# Recognizing a strand edge on PilZ with a helical minibinder

The site on the type IV pilus assembly protein PilZ poses a mixed chemical problem. Nonpolar side chains and the exposed backbone of a strand lie among acidic and basic residues, so a binder must cover a greasy surface while accommodating polar groups and charges of both signs. The structures and binding outcomes described here come from computational prediction, and none has been measured.

Target sequence: MDEQRDERRKLPRHRTLKSARIVFGNLSQVFDCIIRNASDEGVLLKVSDTLAIPEEFLLYIDADHIRRPARAVWRTEDQIGVRFTGPAESTLKKGG

Starting binder, 63 residues: QLSDSEAYRRAFYANAKTFKKAKSVERKKRVYRLALRSYEDFGGTDKRMKKALEEFEADIAAQ

Predicted structure:
């Protein structure tokens, strides 16, 4: 029978599931989300209330110590397709 | 890579499919708002989408 995508199970693809924060309103509004997919141009976010998220926001990726400006392109009940609108900035401002 | 317009179109039909499967009026209302948003983002003039939205509105009103 056809052994379909078994080879793909060797790679830790689930390790791309990173926690992130959607931030807007002059840094006053924060929503937790999970990055499901990532590319140079954007991400797929999983979030519990996509209607609460504005068109433009900052995405904080705490594990990487960065934030990026972003725009929501499309939404479903629990997913947002996002394009980055600018470069990543470090969130590590103070030494130590 | 999809254009933004194609992404809006695909999102509309994904949300429309979820609407048809939703069992509760509360979920139907939330998903309707998402489908409406996608329709507006796509240009707010597509007649097939508008007809589908009218059917969804009628479904909700009948609850």
């Amino acid at each position: 029978m056809d052994e379909q995508r078994d080879e793909r199970r060797k790679l830790p693809r689930h390790r791309t599931l990173k926690s992130a924060r959607i931030v807007f309103g002059n840094l006053s509004q924060v929503f937790d989300c999970i990055i499901r997919n990532a590319s140079d141009e954007g991400v797929l976010l999983k979030v519990s209330d996509t209607l609460a998220i504005p068109e433009e926001f900052l995405l904080y990726i705490d594990a990487d110590h960065i934030r990026r400006p972003a725009r929501a392109v499309w939404r479903t009940e629990d997913q947002i397709g996002v394009r980055f609108t600018g470069p990543a900035e470090s969130t590590l401002k103070k030494g130590g | 890579q999809l254009s933004d317009s194609e992404a809006y179109r695909r999102a509309f039909y994904a949300n429309a499919k979820t609407f048809k499967k939703a069992k509760s009026v509360e979920r139907k209302k939330r998903v309707y708002r998402l489908a409406l948003r996608s329709y507006e983002d796509f240009g707010g003039t597509d007649k097939r989408m508008k007809k589908a939205l009218e059917e969804f509105e009628a479904d909700i009103a009948a609850q």

Two binder helices face the site. On the first, Asp4 pairs with target Arg71 and Arg83, Ala11 rests on target Trp74, and Asn15 hydrogen-bonds to the backbone of target Arg75. The second runs past target Glu77, Leu51 and Glu55. Each mutant is made from the best design so far and compared with it.

## The strand and neighboring Glu55

The first mutant carries D41K, which reverses a charge on the binder's second helix. The original Asp41 only grazes target Val73.

In the D41K variant, the predicted bond with the target is stronger than in the starting design. Lys41 forms a salt bridge with target Glu55, and the gain probably comes from offering that carboxylate a cation in place of another acid. The mutation is kept.

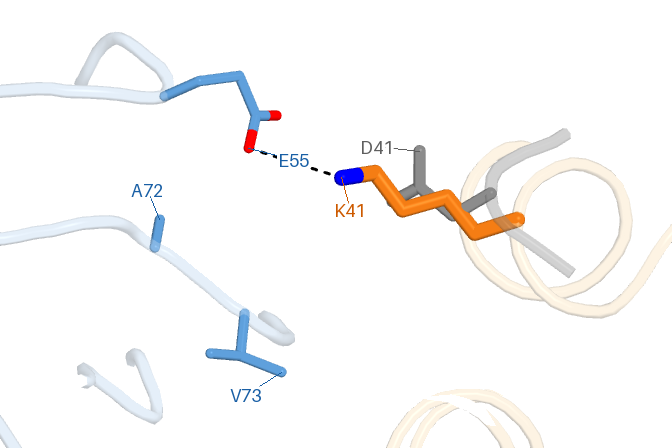
D41K beside target Glu55, Ala72 and Val73, with the old side chain in gray, the new one in orange and target residues in blue. Dashes in these pictures mark polar contacts in a single prediction; a bond that most other predictions lack is treated as absent in the text.

The next mutant combines Y8R and R37W. Binder Tyr8 lies against target Val73, while binder Arg37 pairs with target Glu55 but sits close to the like charge of target Arg75.

The computed change in binding is an increase, and both mutations are carried forward. Trp37 spreads over target Glu55, Ala72, Val73, Trp74 and Arg75. Arg8 touches target Val73 and hydrogen-bonds to its backbone, despite approaching target Arg71. Binder Asp4 also gains contact with that valine, while the backbone of binder Leu2 loses a hydrogen bond to target Arg83. Replacing a repelled charge with a broad ring plausibly helps, but the two contributions cannot be separated.

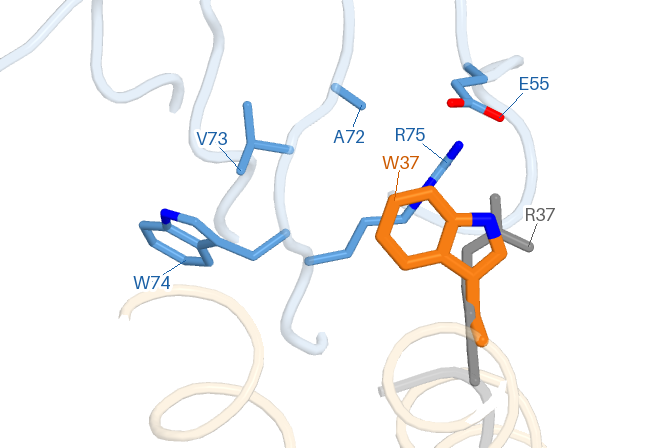
R37W with target Glu55 and the stretch from Ala72 to Arg75.

## Behind the contact surface

F42L and E57K alter the binder's second and third helices. Neither Phe42 nor Glu57 has a lasting contact with the target.

With both in place, the binder is predicted to outperform the best design so far, and the pair is retained. Leu42 and Lys57 make no lasting contact either, so the interface does not explain the gain.

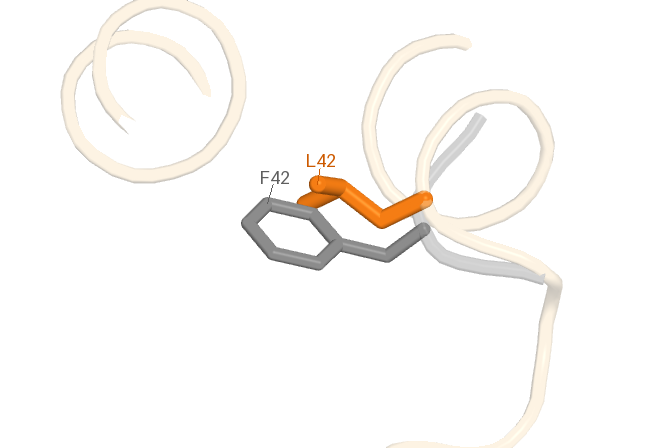
F42L, with no target residue near enough to be drawn.

## Along the strand from Arg71 to Arg75

R8H puts an imidazole ring in place of the binder arginine that lies on target Val73 and bonds to its backbone.

Predicted binding under R8H is severely impaired. His8 keeps the hydrogen bond and avoids the like charge of target Arg71, but no longer packs against the valine. This suggests that nonpolar contact matters here and that the hydrogen bond alone is insufficient. Arg8 stays.

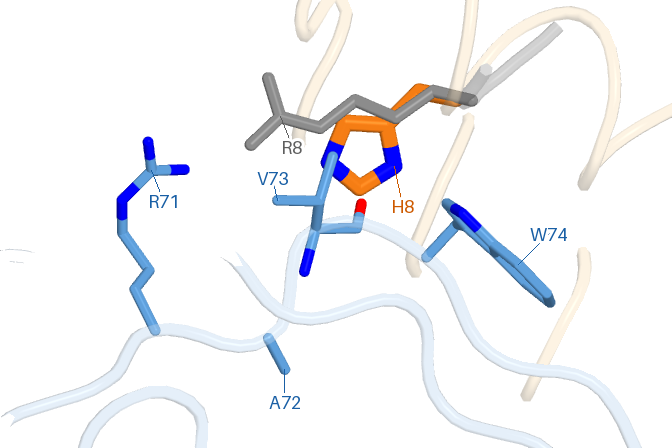
R8H with target Arg71, Ala72, Val73 and Trp74.

R8Q and W37R together replace the binder's arginine on target Val73 and its tryptophan lying across the strand.

In this variant, the modelled association is far weaker than in the best design so far. Gln8 holds the backbone hydrogen bond and touches target Trp74. Arg37 pairs with target Glu55 but lies against the positively charged target Arg75. Losing the ring's broad coverage is a likely cost, though the glutamine may share the blame.

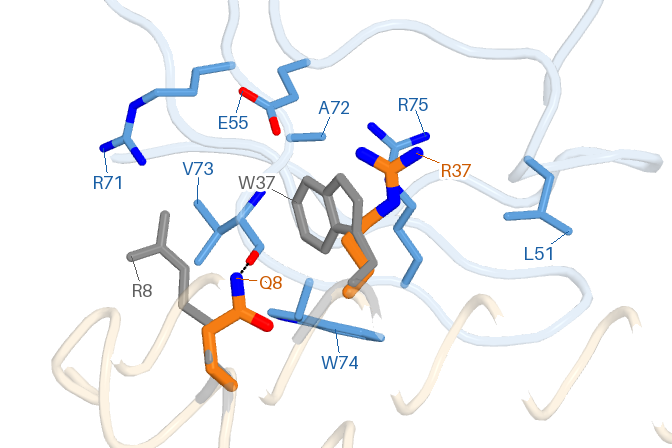
W37R and R8Q with target Leu51, Glu55 and Arg71 through Arg75.

N15W and K41Y introduce two aromatic rings. Binder Asn15 bonds to the backbone of target Arg75, and binder Lys41 pairs with target Glu55.

The predicted effect is a large decrease in binding, and the mutant cannot be placed reliably on the target. Tryptophan is a poor mimic of a small amide and tyrosine lacks lysine's charge, so either mutation could be responsible.

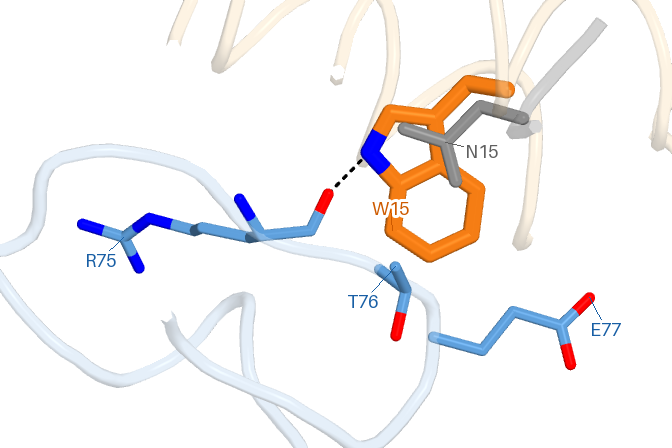
N15W with target Arg75, Thr76 and Glu77.

## The rim at Arg83 and the center of the site

L2M changes the loop at the binder's amino terminus, where Leu2 just brushes target Arg83.

With L2M in place, the binder is expected to roughly match the best design so far. Met2 finds no persistent partner, which suggests that this side chain contributes little. Leu2 is kept.

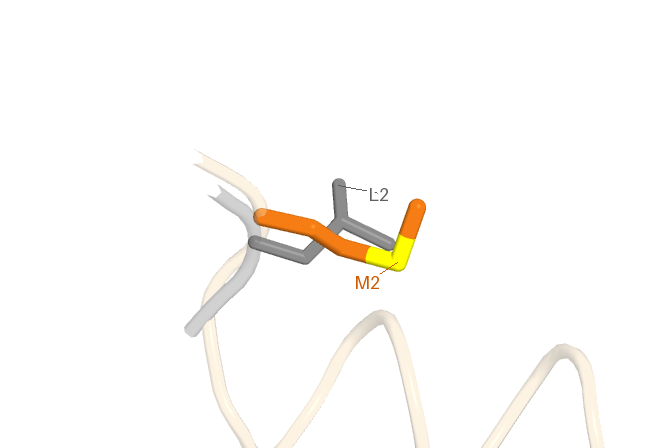
L2M, with no target residue within drawing range.

R8Y and K41D restore two starting residues, removing the binder's arginine from target Val73 and its lysine from target Glu55.

Binding under this pair is predicted to suffer greatly, and no trustworthy bound arrangement emerges. Returning an acid to the vicinity of target Glu55 probably contributes, since the opposite mutation is favorable alone. Binder Trp37, still present, does not compensate.

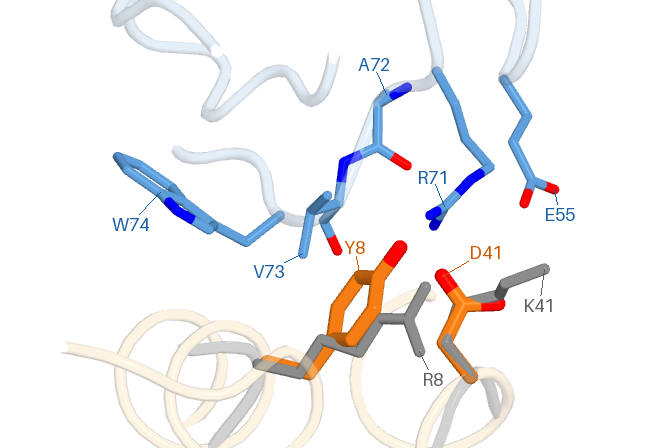
R8Y and K41D laid onto the earlier design's pose, with target Glu55 and Arg71 through Trp74.

A related mutant pairs R8W with K41D, placing a larger ring at the position facing target Val73 and again replacing the partner of target Glu55.

In this variant, the computed interaction is much weaker than in the best design so far, and the binding geometry is again uncertain. Charge repulsion may be at work in both mutants, but the ring's own effect is not isolated.

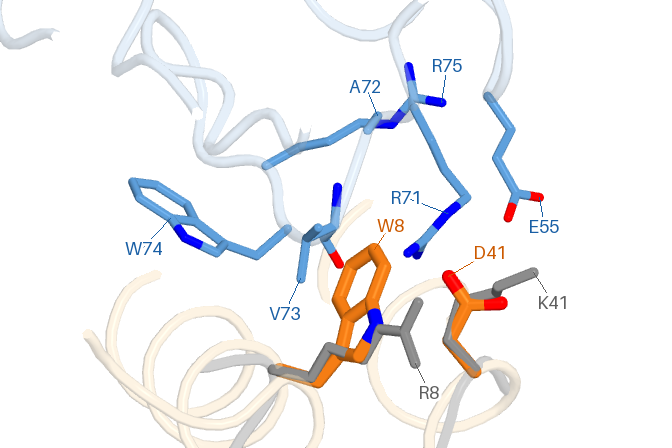
R8W and K41D laid onto the earlier design's pose, with target Glu55 and Arg71 through Arg75.

W37Y exchanges one aromatic residue for another where the binder covers target Glu55 and Ala72 through Arg75.

The predicted change in binding is essentially none. Tyr37 lies against target Glu55, Trp74 and Arg75 and hydrogen-bonds to the glutamate. Elsewhere, binder Ala7 loses contact with target Trp74, and binder Arg30 with target Leu51. The new polar bond may offset the smaller footprint. Trp37 remains.

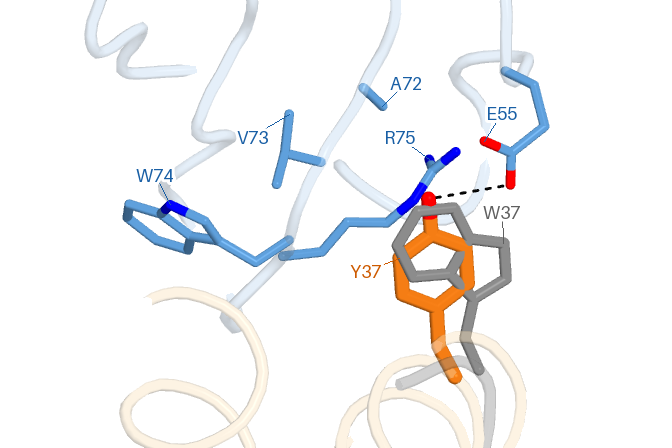
W37Y with target Glu55 and Ala72 through Arg75.

## The Glu77 loop and the basic patch

R27P and L34K both fall on the binder's second helix. Arg27 forms a salt bridge with target Glu77, and Leu34 nestles among target Leu51, Arg75, Thr76 and Glu77.

With these in place, the binder is predicted to fall far short of the best design so far, and it has no well-defined position on the target. Proline removes a charge and may distort the helix, while lysine brings a charge into a closely packed spot. Either could account for the loss.

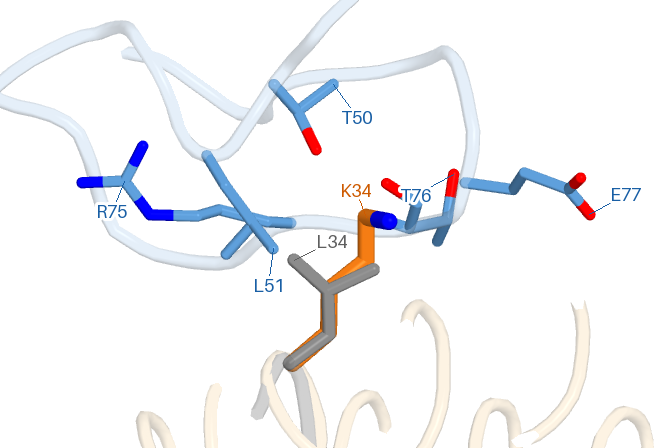
L34K with target Thr50, Leu51, Arg75, Thr76 and Glu77.

D4E lengthens the binder's acid that bridges target Arg71 and Arg83 and touches Val73. It comes with T18S, which trims a binder threonine in glancing contact with target Glu77.

Modelled binding under these mutations is preserved. Glu4 keeps the salt bridges and the valine contact while adding packing against target Arg83, and Ser18 remains marginal. The flexible target arginines seem able to accommodate either length of acid. Neither mutation is adopted.

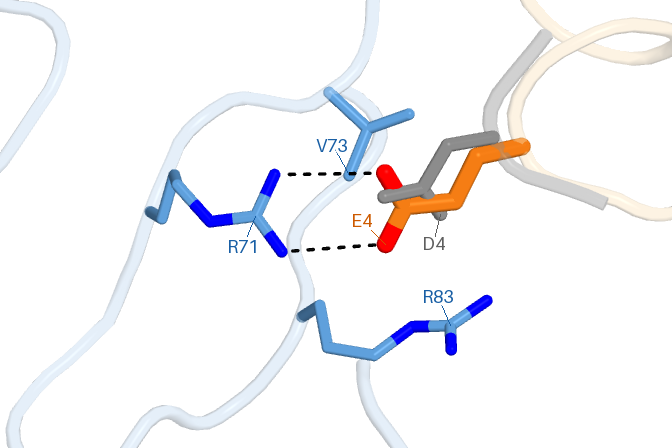
D4E with target Arg71, Val73 and Arg83.

L2I and R8W change the binder leucine that skims target Arg83 and the binder arginine that rests on target Val73.

In this variant, predicted binding is far weaker than in the best design so far. Trp8 bonds to the valine's backbone without packing against it. Binder Asp4 also loses that valine, and binder Trp37 loses target Ala72 and Trp74. New polar links, from the Ile2 backbone to target Arg83 and from binder Arg30 to target Glu77, do not make up the difference. The bulky ring may lever the binder off the strand, although a role for Ile2 is not excluded.

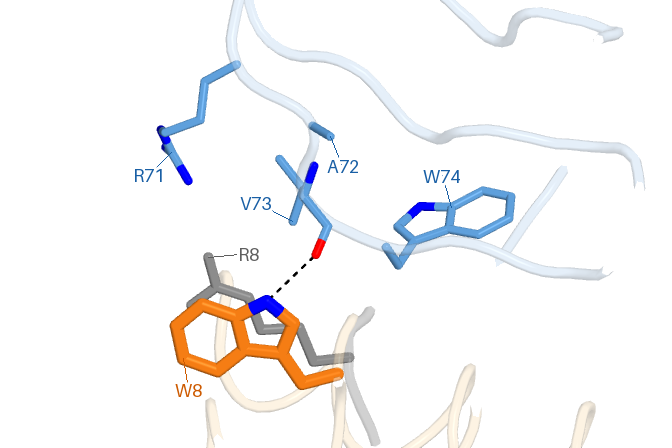
R8W with target Arg71, Ala72, Val73 and Trp74.

D4Q neutralizes the binder's partner for target Arg71 and Arg83. Alongside it, L34A shortens the leucine lodged between target Leu51 and Arg75 through Glu77.

The computed result is a steep decrease in binding. Gln4 touches target Val73 and Arg83 but forms no salt bridge, and Ala34 reaches only target Thr76. Binder Arg30 leaves target Leu51, and binder Arg8 is no longer close to target Arg71. Lost ion pairing and lost packing are both credible causes.

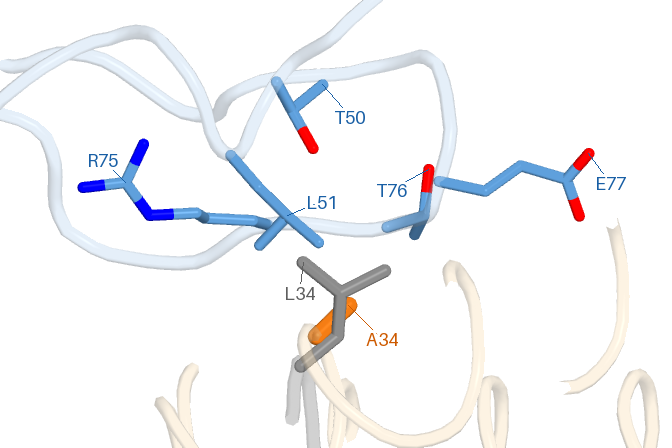
L34A with target Thr50, Leu51 and Arg75 through Glu77.

## Around Trp74 and Leu51

N15E and W37Q replace the binder amide that bonds to the backbone of target Arg75 and the binder ring that covers the strand.

With both in place, the binder is expected to underperform the best design so far by a wide margin, and its placement is unresolved. Glutamate cannot donate a hydrogen bond as asparagine can, and glutamine offers much less nonpolar surface than tryptophan. Either difference may matter.

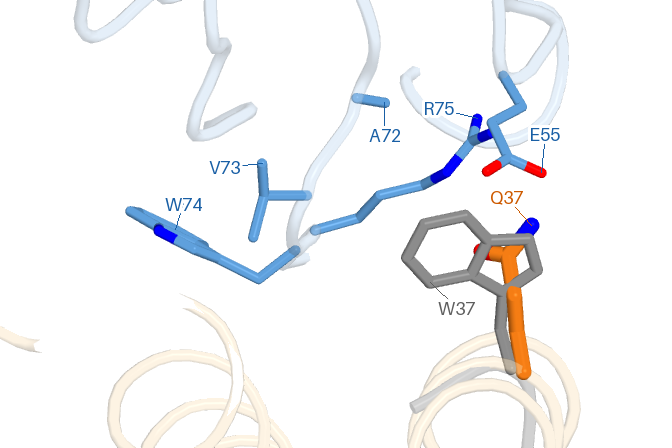
W37Q laid onto the earlier design's pose, with target Glu55 and Ala72 through Arg75.

R8L puts a branched hydrocarbon where the binder's arginine contacts target Val73, bonds to its backbone and approaches target Arg71.

Binding under R8L is predicted to hold at about the same level. Leu8 gives up the hydrogen bond and settles against target Trp74, while binder Arg30 gains a salt bridge with target Glu77. Taken with the histidine mutant, this suggests that aliphatic packing can serve here without a charge or a hydrogen bond. Arg8 is retained.

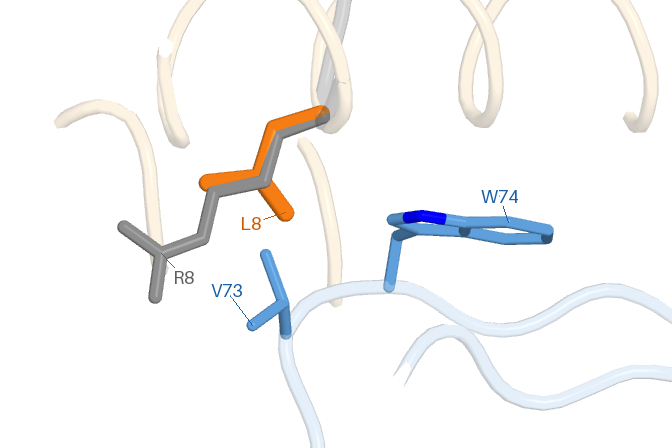
R8L with target Val73 and Trp74, the old binder laid onto the new pose.

R33N shortens and neutralizes a residue of the binder's second helix that leans on target Leu51.

In the R33N variant, the modelled bond is about as strong as in the best design so far. Asn33 still touches that leucine, so neither length nor charge appears essential. The mutation is not carried forward.

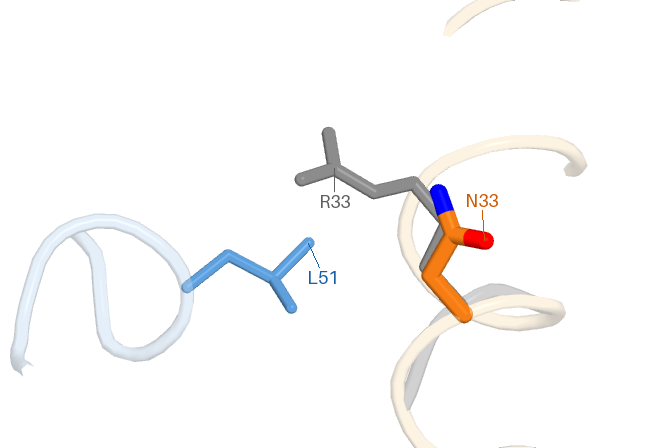
R33N beside target Leu51.

R8Y and W37R return two binder positions to their starting residues, replacing the arginine on target Val73 and the tryptophan across the strand.

The predicted change is a large decrease in binding, with no dependable bound structure. The direction agrees with the earlier gain from the opposite pair of mutations, and may reflect lost packing and renewed repulsion from target Arg75.

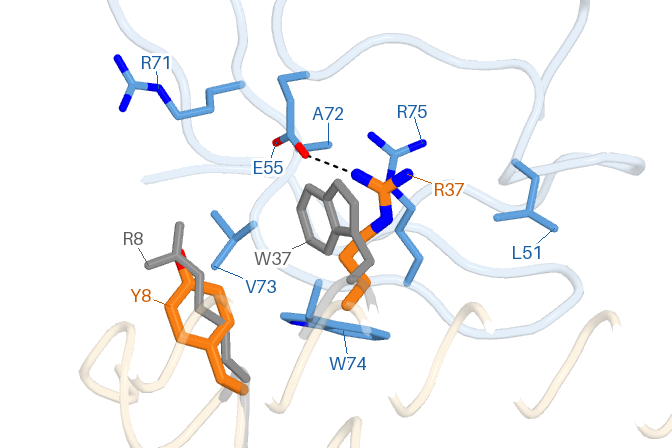
W37R and R8Y with target Leu51, Glu55 and Arg71 through Arg75.

## The interface as a whole

The best design overall carries Y8R, R37W, D41K, F42L and E57K. It is predicted to bind far better than the starting design, and its interface is modelled with confidence.

Final sequence: QLSDSEARRRAFYANAKTFKKAKSVERKKRVYRLALWSYEKLGGTDKRMKKALEEFKADIAAQ

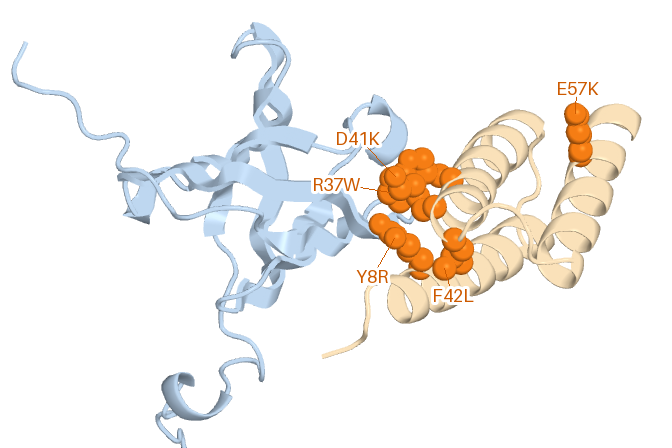
The final complex, with the target in pale blue, the binder in pale orange and side chains that differ from the start as orange spheres.

The predictions favor a packed center flanked by complementary charges. At the center, binder position 37 suits an aromatic ring, tryptophan or tyrosine, over the target strand. Position 8 suits arginine or leucine, whose aliphatic portions can lie on target Val73 or Trp74. On the flanks, the favored residues are a lysine at 41 for target Glu55 and an acid of either length at 4 for target Arg71 and Arg83.

The best designs also keep Leu34 between target Leu51 and the Glu77 loop, Asn15 on the backbone of target Arg75, and Arg27 against target Glu77, although these binder residues are tested only in double mutants. Positions 2, 18 and 33 tolerate methionine, serine and asparagine respectively. Leu42 and Lys57 are favored as a pair for reasons the contacts do not reveal.

The predictions argue against histidine at 8 and aspartate at 41. With less certainty, because the evidence comes from combined mutations, they also disfavor large rings at 8, arginine or glutamine at 37, a neutral residue at 4, tryptophan or glutamate at 15, proline at 27, and a small or charged side chain at 34.